# A nanobody against a DUF1811 family protein

The surface this nanobody covers is mostly helical, with aromatic and aliphatic side chains set among charged ones and an acidic loop alongside. It belongs to a DUF1811 family protein from Alicyclobacillaceae.

Target sequence: MALYSEMTLDELKEEMKSLQELGRKALEDKRWNEYEIHMTKWYLAKSYEILPSHSIEVGRRYAIAEEEQEYFTVTGLEGIMAWGFRESTGETDSLPIARLEEAPN

Starting nanobody: QVQLVESGGGLVRPGGSLRLSCAASGSIMSFMVMGWYRQAPGKQRELVARIFNDDVTDYADSVKGRFTISRDNAKNAVYLQMNSLKPEDTAVYYCNAARILRIRDGYWGQGTQVTVSS

Structure prediction before any mutation:
Amino acid sequence: MALYSEMTLDELKEEMKSLQELGRKALEDKRWNEYEIHMTKWYLAKSYEILPSHSIEVGRRYAIAEEEQEYFTVTGLEGIMAWGFRESTGETDSLPIARLEEAPN
Amino acid sequence: QVQLVESGGGLVRPGGSLRLSCAASGSIMSFMVMGWYRQAPGKQRELVARIFNDDVTDYADSVKGRFTISRDNAKNAVYLQMNSLKPEDTAVYYCNAARILRIRDGYWGQGTQVTVSS
């Protein structure tokens, strides 16, 4: 099984399509744990897909996909992972870059 | 605290058309599925149409061939084109969405009334 870090763009796109199909099937069957596994992998694969062209900048504040009213200030980047802290708690964390979205200034 | 706001409802004669819009207050790229439900007085809320983030669609049998769901990611909006409307389509139509990782924590709009009558 190839690591996502070793996949080509085309391989990542095919993996993401497969994960979406598996996620939809798990959703229809109400297999919630399987759904979560597939779609968590989707965010990882998406992060690798965007890695060569992403615009995430150290020092900038971002919204977090899946988390309302929460912002994340990036303090470092390593591979697909952005290190930083959560605005509401000051808690440090790391998130795949596909989870970060432009925040209103 | 994504907000969904429906518009485009109204009164229309049988055989007419309406286009419903659902505007989201944030990006819809993190939603697995968005769609429309409807509820007529005295009836249970029922699925009308839904569209997944890979553009797979699903329709209630009663609206197939008459209704079309679509989305515009740039506008953060989902649309329901309703053609050949019948009196039995009369209901409040609700926009619904669920996020990829929080699929069971759905969001609902406040609804828009569609009335099909002479």

Numbering runs sequentially along each chain, without an antibody scheme. All structures and outcomes here come from calculation, and none from experiment.

At the start, the binder's CDR2 lies against target Q20, R24 and L27, while CDR3 reaches from the helical W32, Y35, M39, W42 and Y43 to the loop's E66 and E68. Each round makes two substitutions in the incumbent, the best binder so far, and is compared with it.

## Round 1: R to H at position 102, R to V at position 104

Predicted binding is much weaker, and the model cannot place the variant reliably. In the incumbent's CDR3, R102 hydrogen-bonds to the backbone of target E66, and R104 lies against target W32. The shorter replacements may fall short of both.

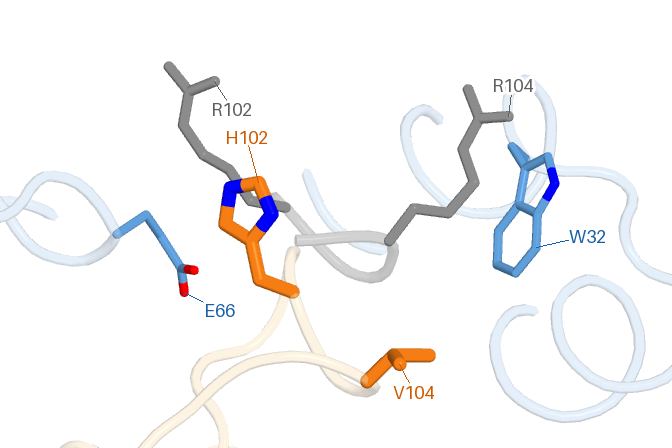
Positions 102 (R to H) and 104 (R to V) near target W32 and E66, with old side chains gray, new ones orange and target residues blue. Here and below, any dashes link polar atoms that lie close in one sampled model; some don't hold up in repeat predictions, and the text doesn't count them.

## Round 2: R to S at position 99, I to Y at position 100

This CDR3 pair is expected to hurt. Serine loses the salt bridge to target E68. Tyrosine adds a hydrogen bond to target T40 but gives up isoleucine's contact with W42 and backbone bond to Y35. The pose shifts, and binder L101 loses its hold on target M39, Y43 and E66, perhaps displaced by the larger ring.

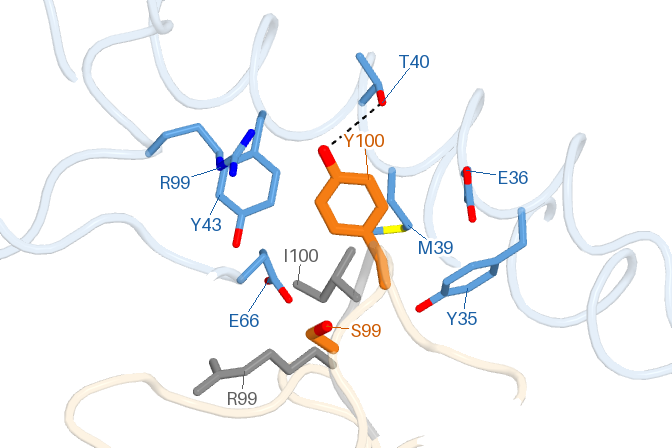
Positions 99 (R to S) and 100 (I to Y), with target Y35, M39, T40, Y43 and E66.

## Round 3: F to W at position 52, R to K at position 99

Predicted binding is essentially unchanged, so the incumbent stays. In CDR2, tryptophan covers target R24 and L27 as phenylalanine does. Lysine still touches target E66 but drops the E68 salt bridge, which suggests that bridge is dispensable.

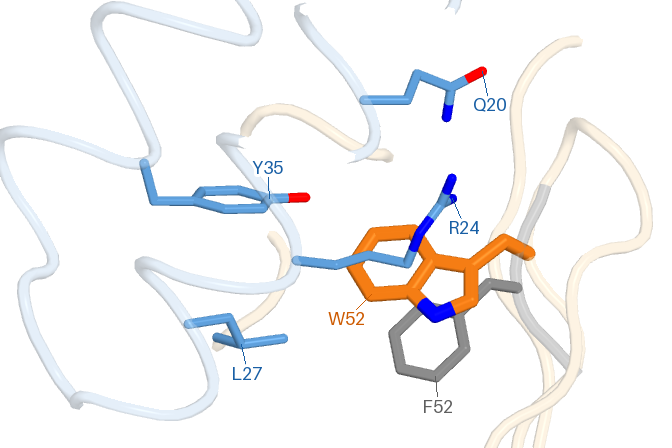
F to W at position 52, with target Q20, R24, L27 and Y35.

## Round 4: F to D at position 52, R to L at position 104

These substitutions are expected to hurt badly, and no dependable pose emerges. Aspartate could in principle pair with target R24, but it cannot replace the ring's nonpolar contact with L27. The residue facing target W32 changes too, so the blame cannot be divided.

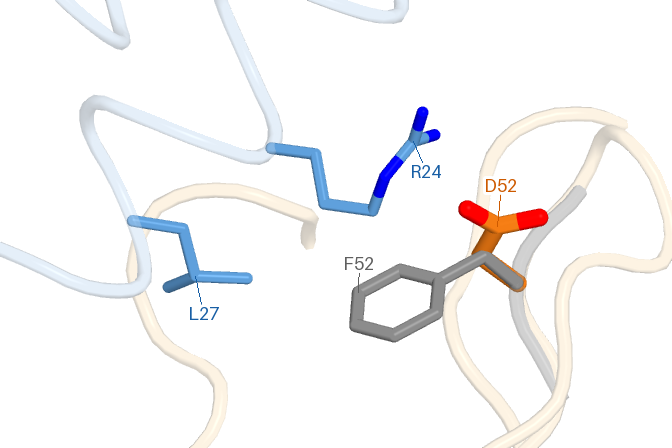
F to D at position 52, overlaid on the earlier pose beside target R24 and L27.

## Round 5: F to D at position 52, L to H at position 101

Again predicted binding is far weaker, with the placement uncertain. Besides losing the CDR2 ring, the binder loses a CDR3 leucine that nestles against target M39, Y43 and E66. Polar histidine may suit that largely hydrophobic spot poorly.

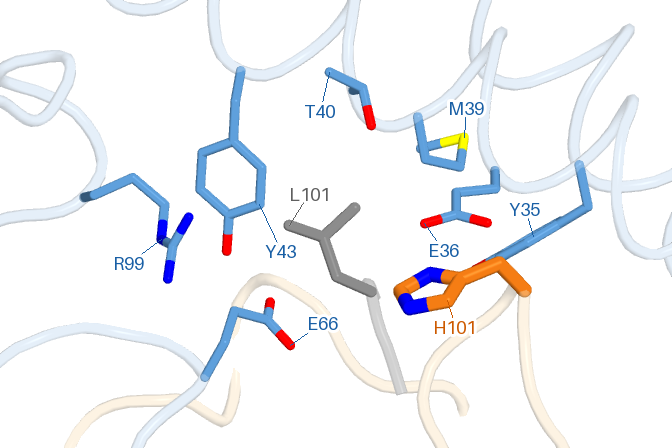
L to H at position 101, overlaid on the earlier pose near target M39, Y43 and E66.

## Round 6: F to Q at position 52, I to L at position 103

The variant is predicted to bind much more weakly and has no trustworthy pose. Glutamine removes the ring at 52 without adding charge. Leucine stays hydrophobic but branches differently from binder I103, which fits among target L27, W32 and Y35. Either could be responsible.

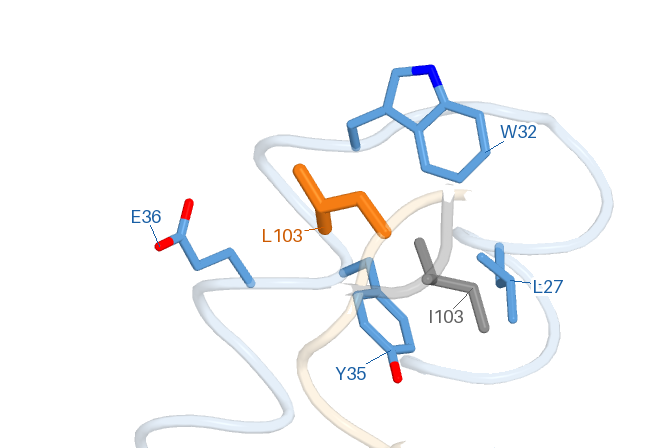
I to L at position 103, with target L27, W32, Y35 and E36.

## Round 7: D to T at position 54, V to A at position 56

Predicted binding weakens sharply, leaving the orientation unresolved. Binder D54 touches target Q20 and forms a salt bridge with R24, against which binder V56 also rests. Removing the charge and trimming the valine together may leave CDR2 too little grip.

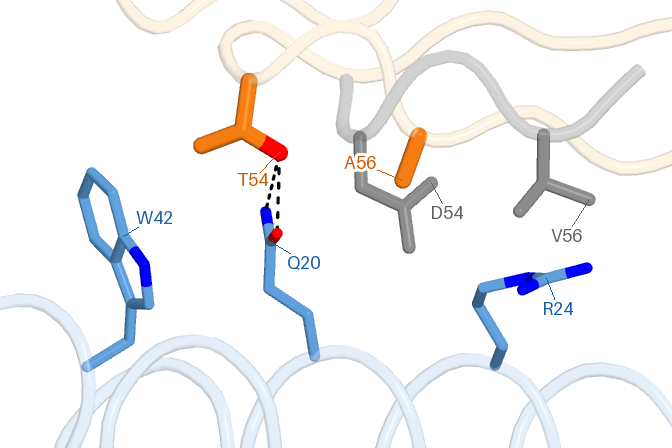
Positions 54 (D to T) and 56 (V to A), with target Q20, R24 and W42.

## Round 8: D to S at position 54, R to Y at position 104

Predicted binding is stronger, and this variant becomes the incumbent. Serine gives up the R24 salt bridge, but in a shifted pose it touches target K17 and hydrogen-bonds to W42 and, through its backbone, Q20. Binder F52 gains target Q20 and Y35, and binder N53 gains W42. Tyrosine keeps the contact with target W32, now ring against ring.

The gain may come from this reseating of CDR2, though neither substitution is isolated. The lost bridge alone probably does not explain round 7.

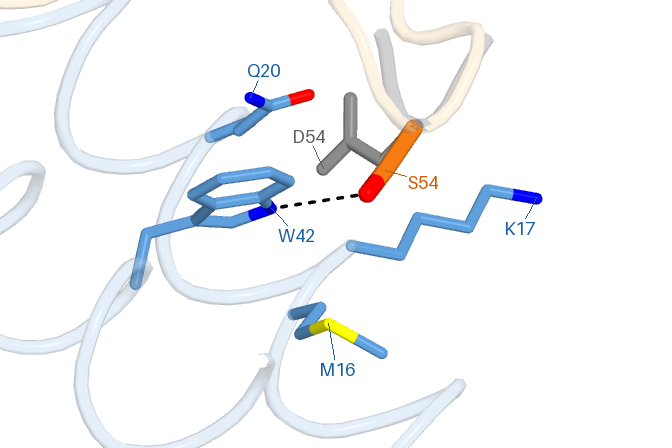
D to S at position 54, with the old binder overlaid on the new pose near target M16, K17, Q20 and W42.

## Round 9: F to L at position 52, D to Y at position 55

A large loss in binding is predicted, with no reliable pose. Binder F52 now spans target Q20, R24 and Y35, which leucine may be too small to do. Binder D55 only grazes target Q20, so its contacts say little about tyrosine's effect.

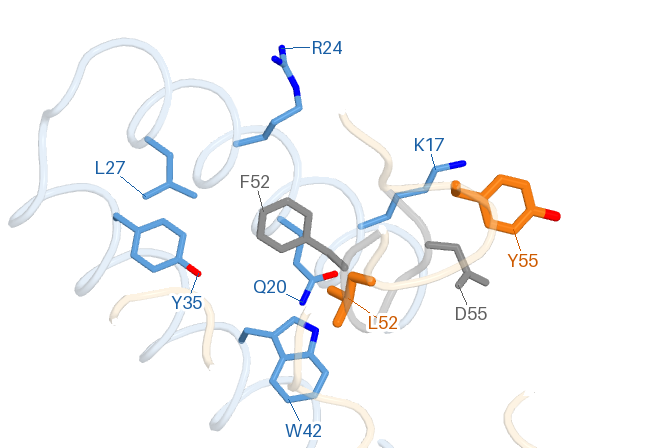
Positions 52 (F to L) and 55 (D to Y), overlaid on the earlier pose near target Q20, R24 and Y35.

## Round 10: V to I at position 56, L to F at position 101

Both enlargements together are expected to hurt greatly, and the docking becomes uncertain. Binder V56 sits among target K17, Q20, E21 and R24, and binder L101 among target E36, M39, Y43 and E66. One or both sites may lack spare room.

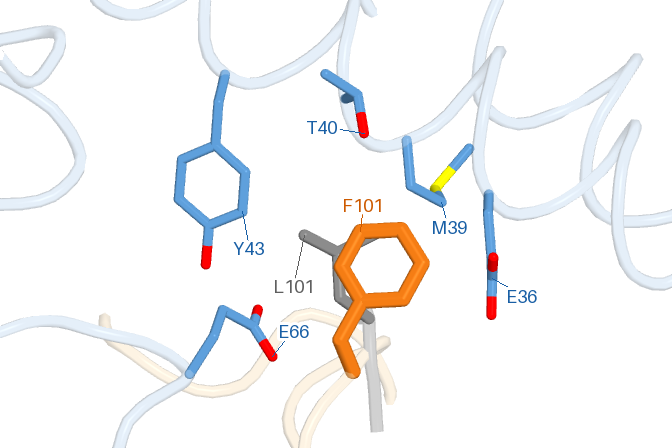
L to F at position 101, overlaid on the earlier pose near target E36, M39, Y43 and E66.

## Round 11: R to H at position 99, I to K at position 100

Predicted binding is much weaker, without a convincing pose. Binder R99, since the shift, forms a salt bridge with target E101 that mostly neutral histidine is unlikely to keep. Lysine brings a charge where isoleucine meets hydrophobic target M39, W42 and Y43.

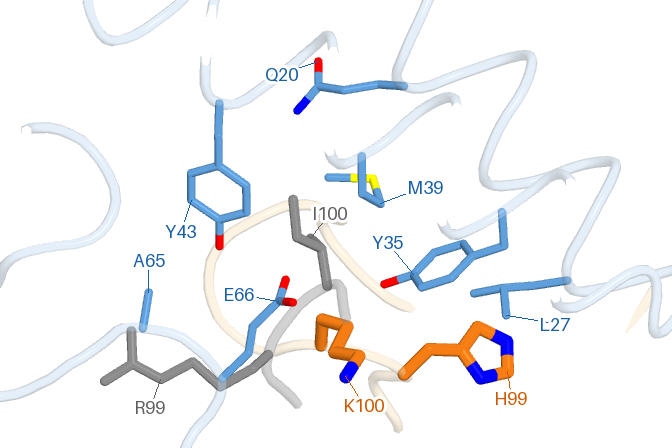
Positions 99 (R to H) and 100 (I to K), with target Y35, M39, Y43, A65 and E66.

## Round 12: I to P at position 100, L to D at position 101

This pair is expected to hurt severely, and the model finds no firm placement. Binder I100 makes backbone hydrogen bonds to target Y35 and E66, and proline has no amide hydrogen to donate. Aspartate likely faces repulsion from target E36 and E66.

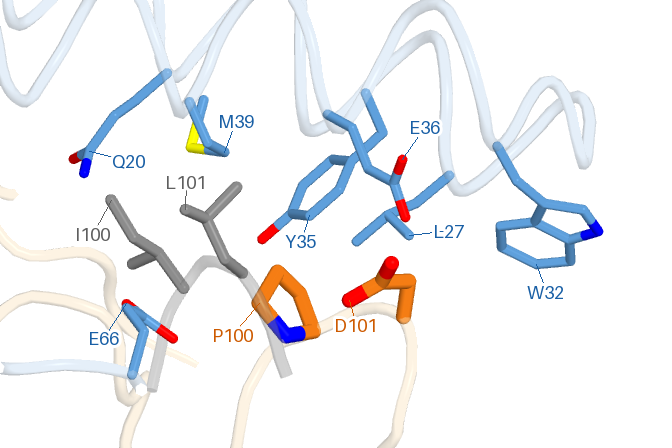
Positions 100 (I to P) and 101 (L to D), overlaid on the earlier pose near target Y35, E36, M39 and E66.

## Round 13: S to Y at position 54, T to V at position 57

Predicted binding holds about level, and the incumbent stands. Tyrosine reaches target M16 and lies against W42, keeping that hydrogen bond but losing the backbone bond to Q20. Valine, like threonine, only brushes target R24. Binder F52, N53 and V56 lose target Y35, W42 and K17 respectively, possibly offsetting the new packing.

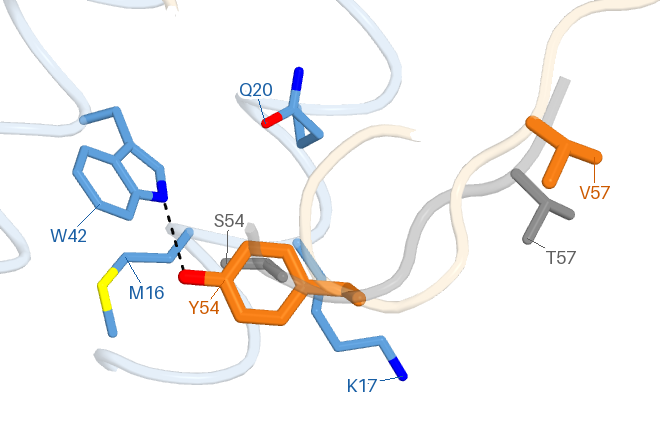
Positions 54 (S to Y) and 57 (T to V), with target M16, K17, Q20 and W42.

## Round 14: S to Y at position 54, D to G at position 58

Here predicted binding is stronger, and both substitutions carry forward. Tyrosine makes the same contacts as in round 13, while glycine abandons aspartate's salt bridge to target R24. Binder R50 gains target L27, F52 gains M39, and N53 trades W42 for Q20. The contrast with round 13 points to glycine, alone or with tyrosine, perhaps letting CDR2 settle more closely.

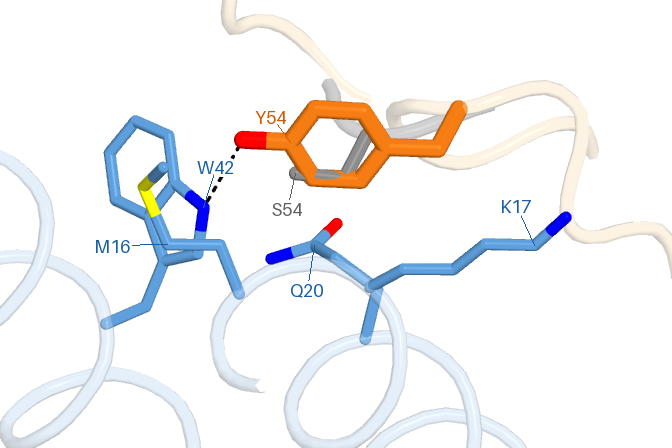
S to Y at position 54, with target M16, K17, Q20 and W42.

## Round 15: I to V at position 100, Y to Q at position 104

Far weaker binding is predicted, and the pose is in doubt. Valine offers one carbon less to target M39, W42 and Y43, while glutamine removes the ring lying on target L27 and W32. Both plausibly thin CDR3's hydrophobic packing.

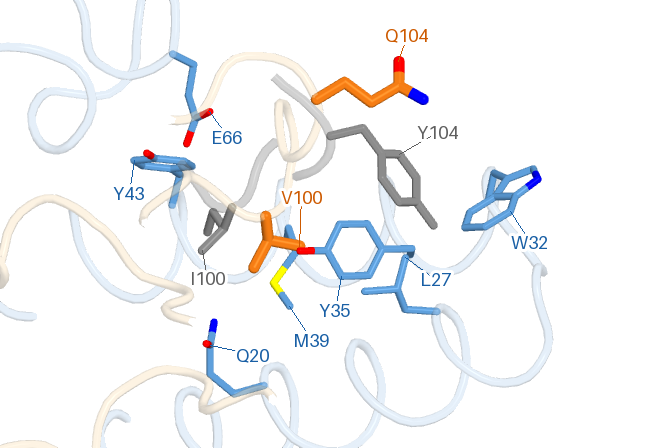
Positions 100 (I to V) and 104 (Y to Q), overlaid on the earlier pose near target L27, W32, M39 and Y43.

## Round 16: F to A at position 31, L to E at position 101

The substitutions are expected to hurt considerably, with no credible pose. Alanine strips away the CDR1 ring resting on target W42 and K46. Glutamate, like aspartate earlier, would put negative charge beside target E36 and E66.

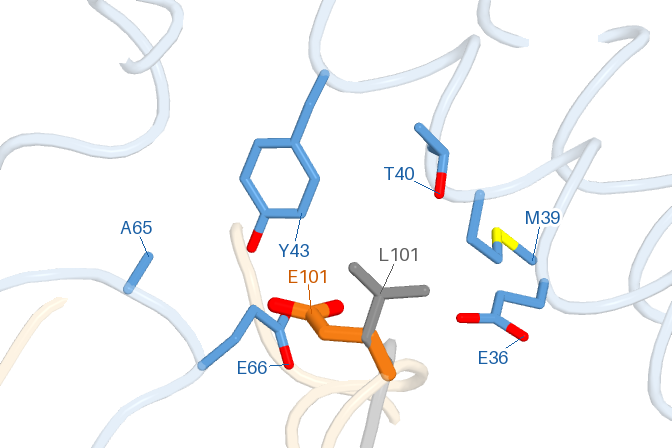
L to E at position 101, overlaid on the earlier pose near target E36, M39, Y43 and E66.

## Round 17: R to I at position 50, R to Y at position 102

Predicted binding is much weaker, and the placement is unreliable. In CDR2, isoleucine may not reach target L27 as arginine does. Tyrosine, like histidine in round 1, may miss arginine's hydrogen bond to the backbone of target E66.

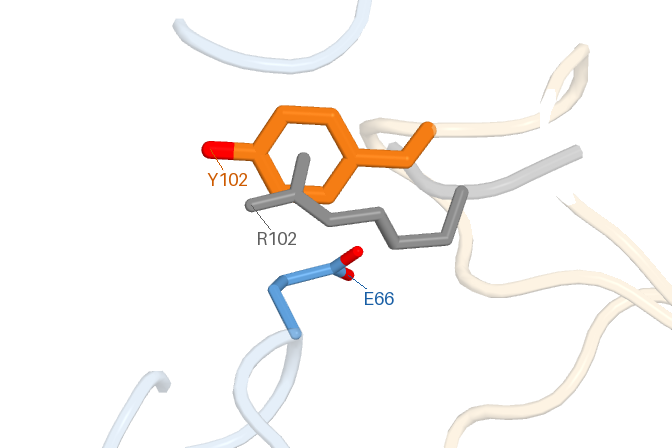
R to Y at position 102, beside target E66.

## What this target wants from a binder

The best design is that of round 14, carrying Y54, G58 and Y104. Its modelled interface is confident, and its predicted binding is much stronger than the starting nanobody's.

Final nanobody: QVQLVESGGGLVRPGGSLRLSCAASGSIMSFMVMGWYRQAPGKQRELVARIFNYDVTGYADSVKGRFTISRDNAKNAVYLQMNSLKPEDTAVYYCNAARILRIYDGYWGQGTQVTVSS

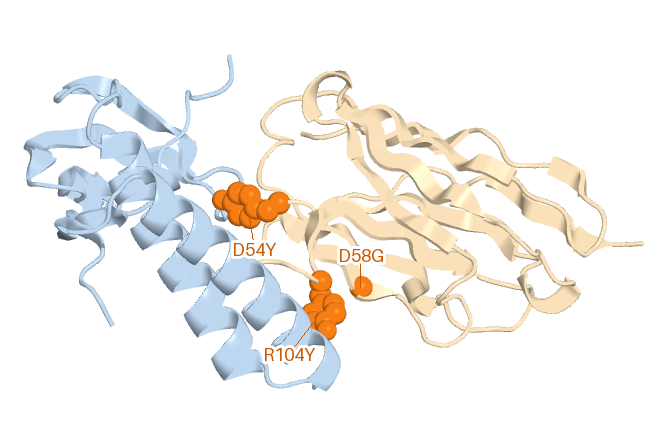
The final complex, with the target pale blue, the binder pale orange and side chains that differ from the start as orange spheres.

Because substitutions come in pairs, preferences at single positions are inferences. In CDR3, the predictions favor I100 and L101 against target M39 and Y43, with backbone bonds to E66, and R102 bonding to that loop's backbone. They also favor I103 on target L27 and Y35, and tyrosine at 104 on W32.

In CDR2 they favor an aromatic residue at 52, serine or tyrosine at 54 hydrogen-bonding to target W42, compact valine at 56 and glycine at 58. Both acidic partners of target R24 disappear in rounds that improve predicted binding, so packing appears to matter more there than charge pairing.

The predictions argue against losing the rings at binder positions 31 and 52, replacing R102, and putting charge, proline or a differently sized side chain at 100 or 101.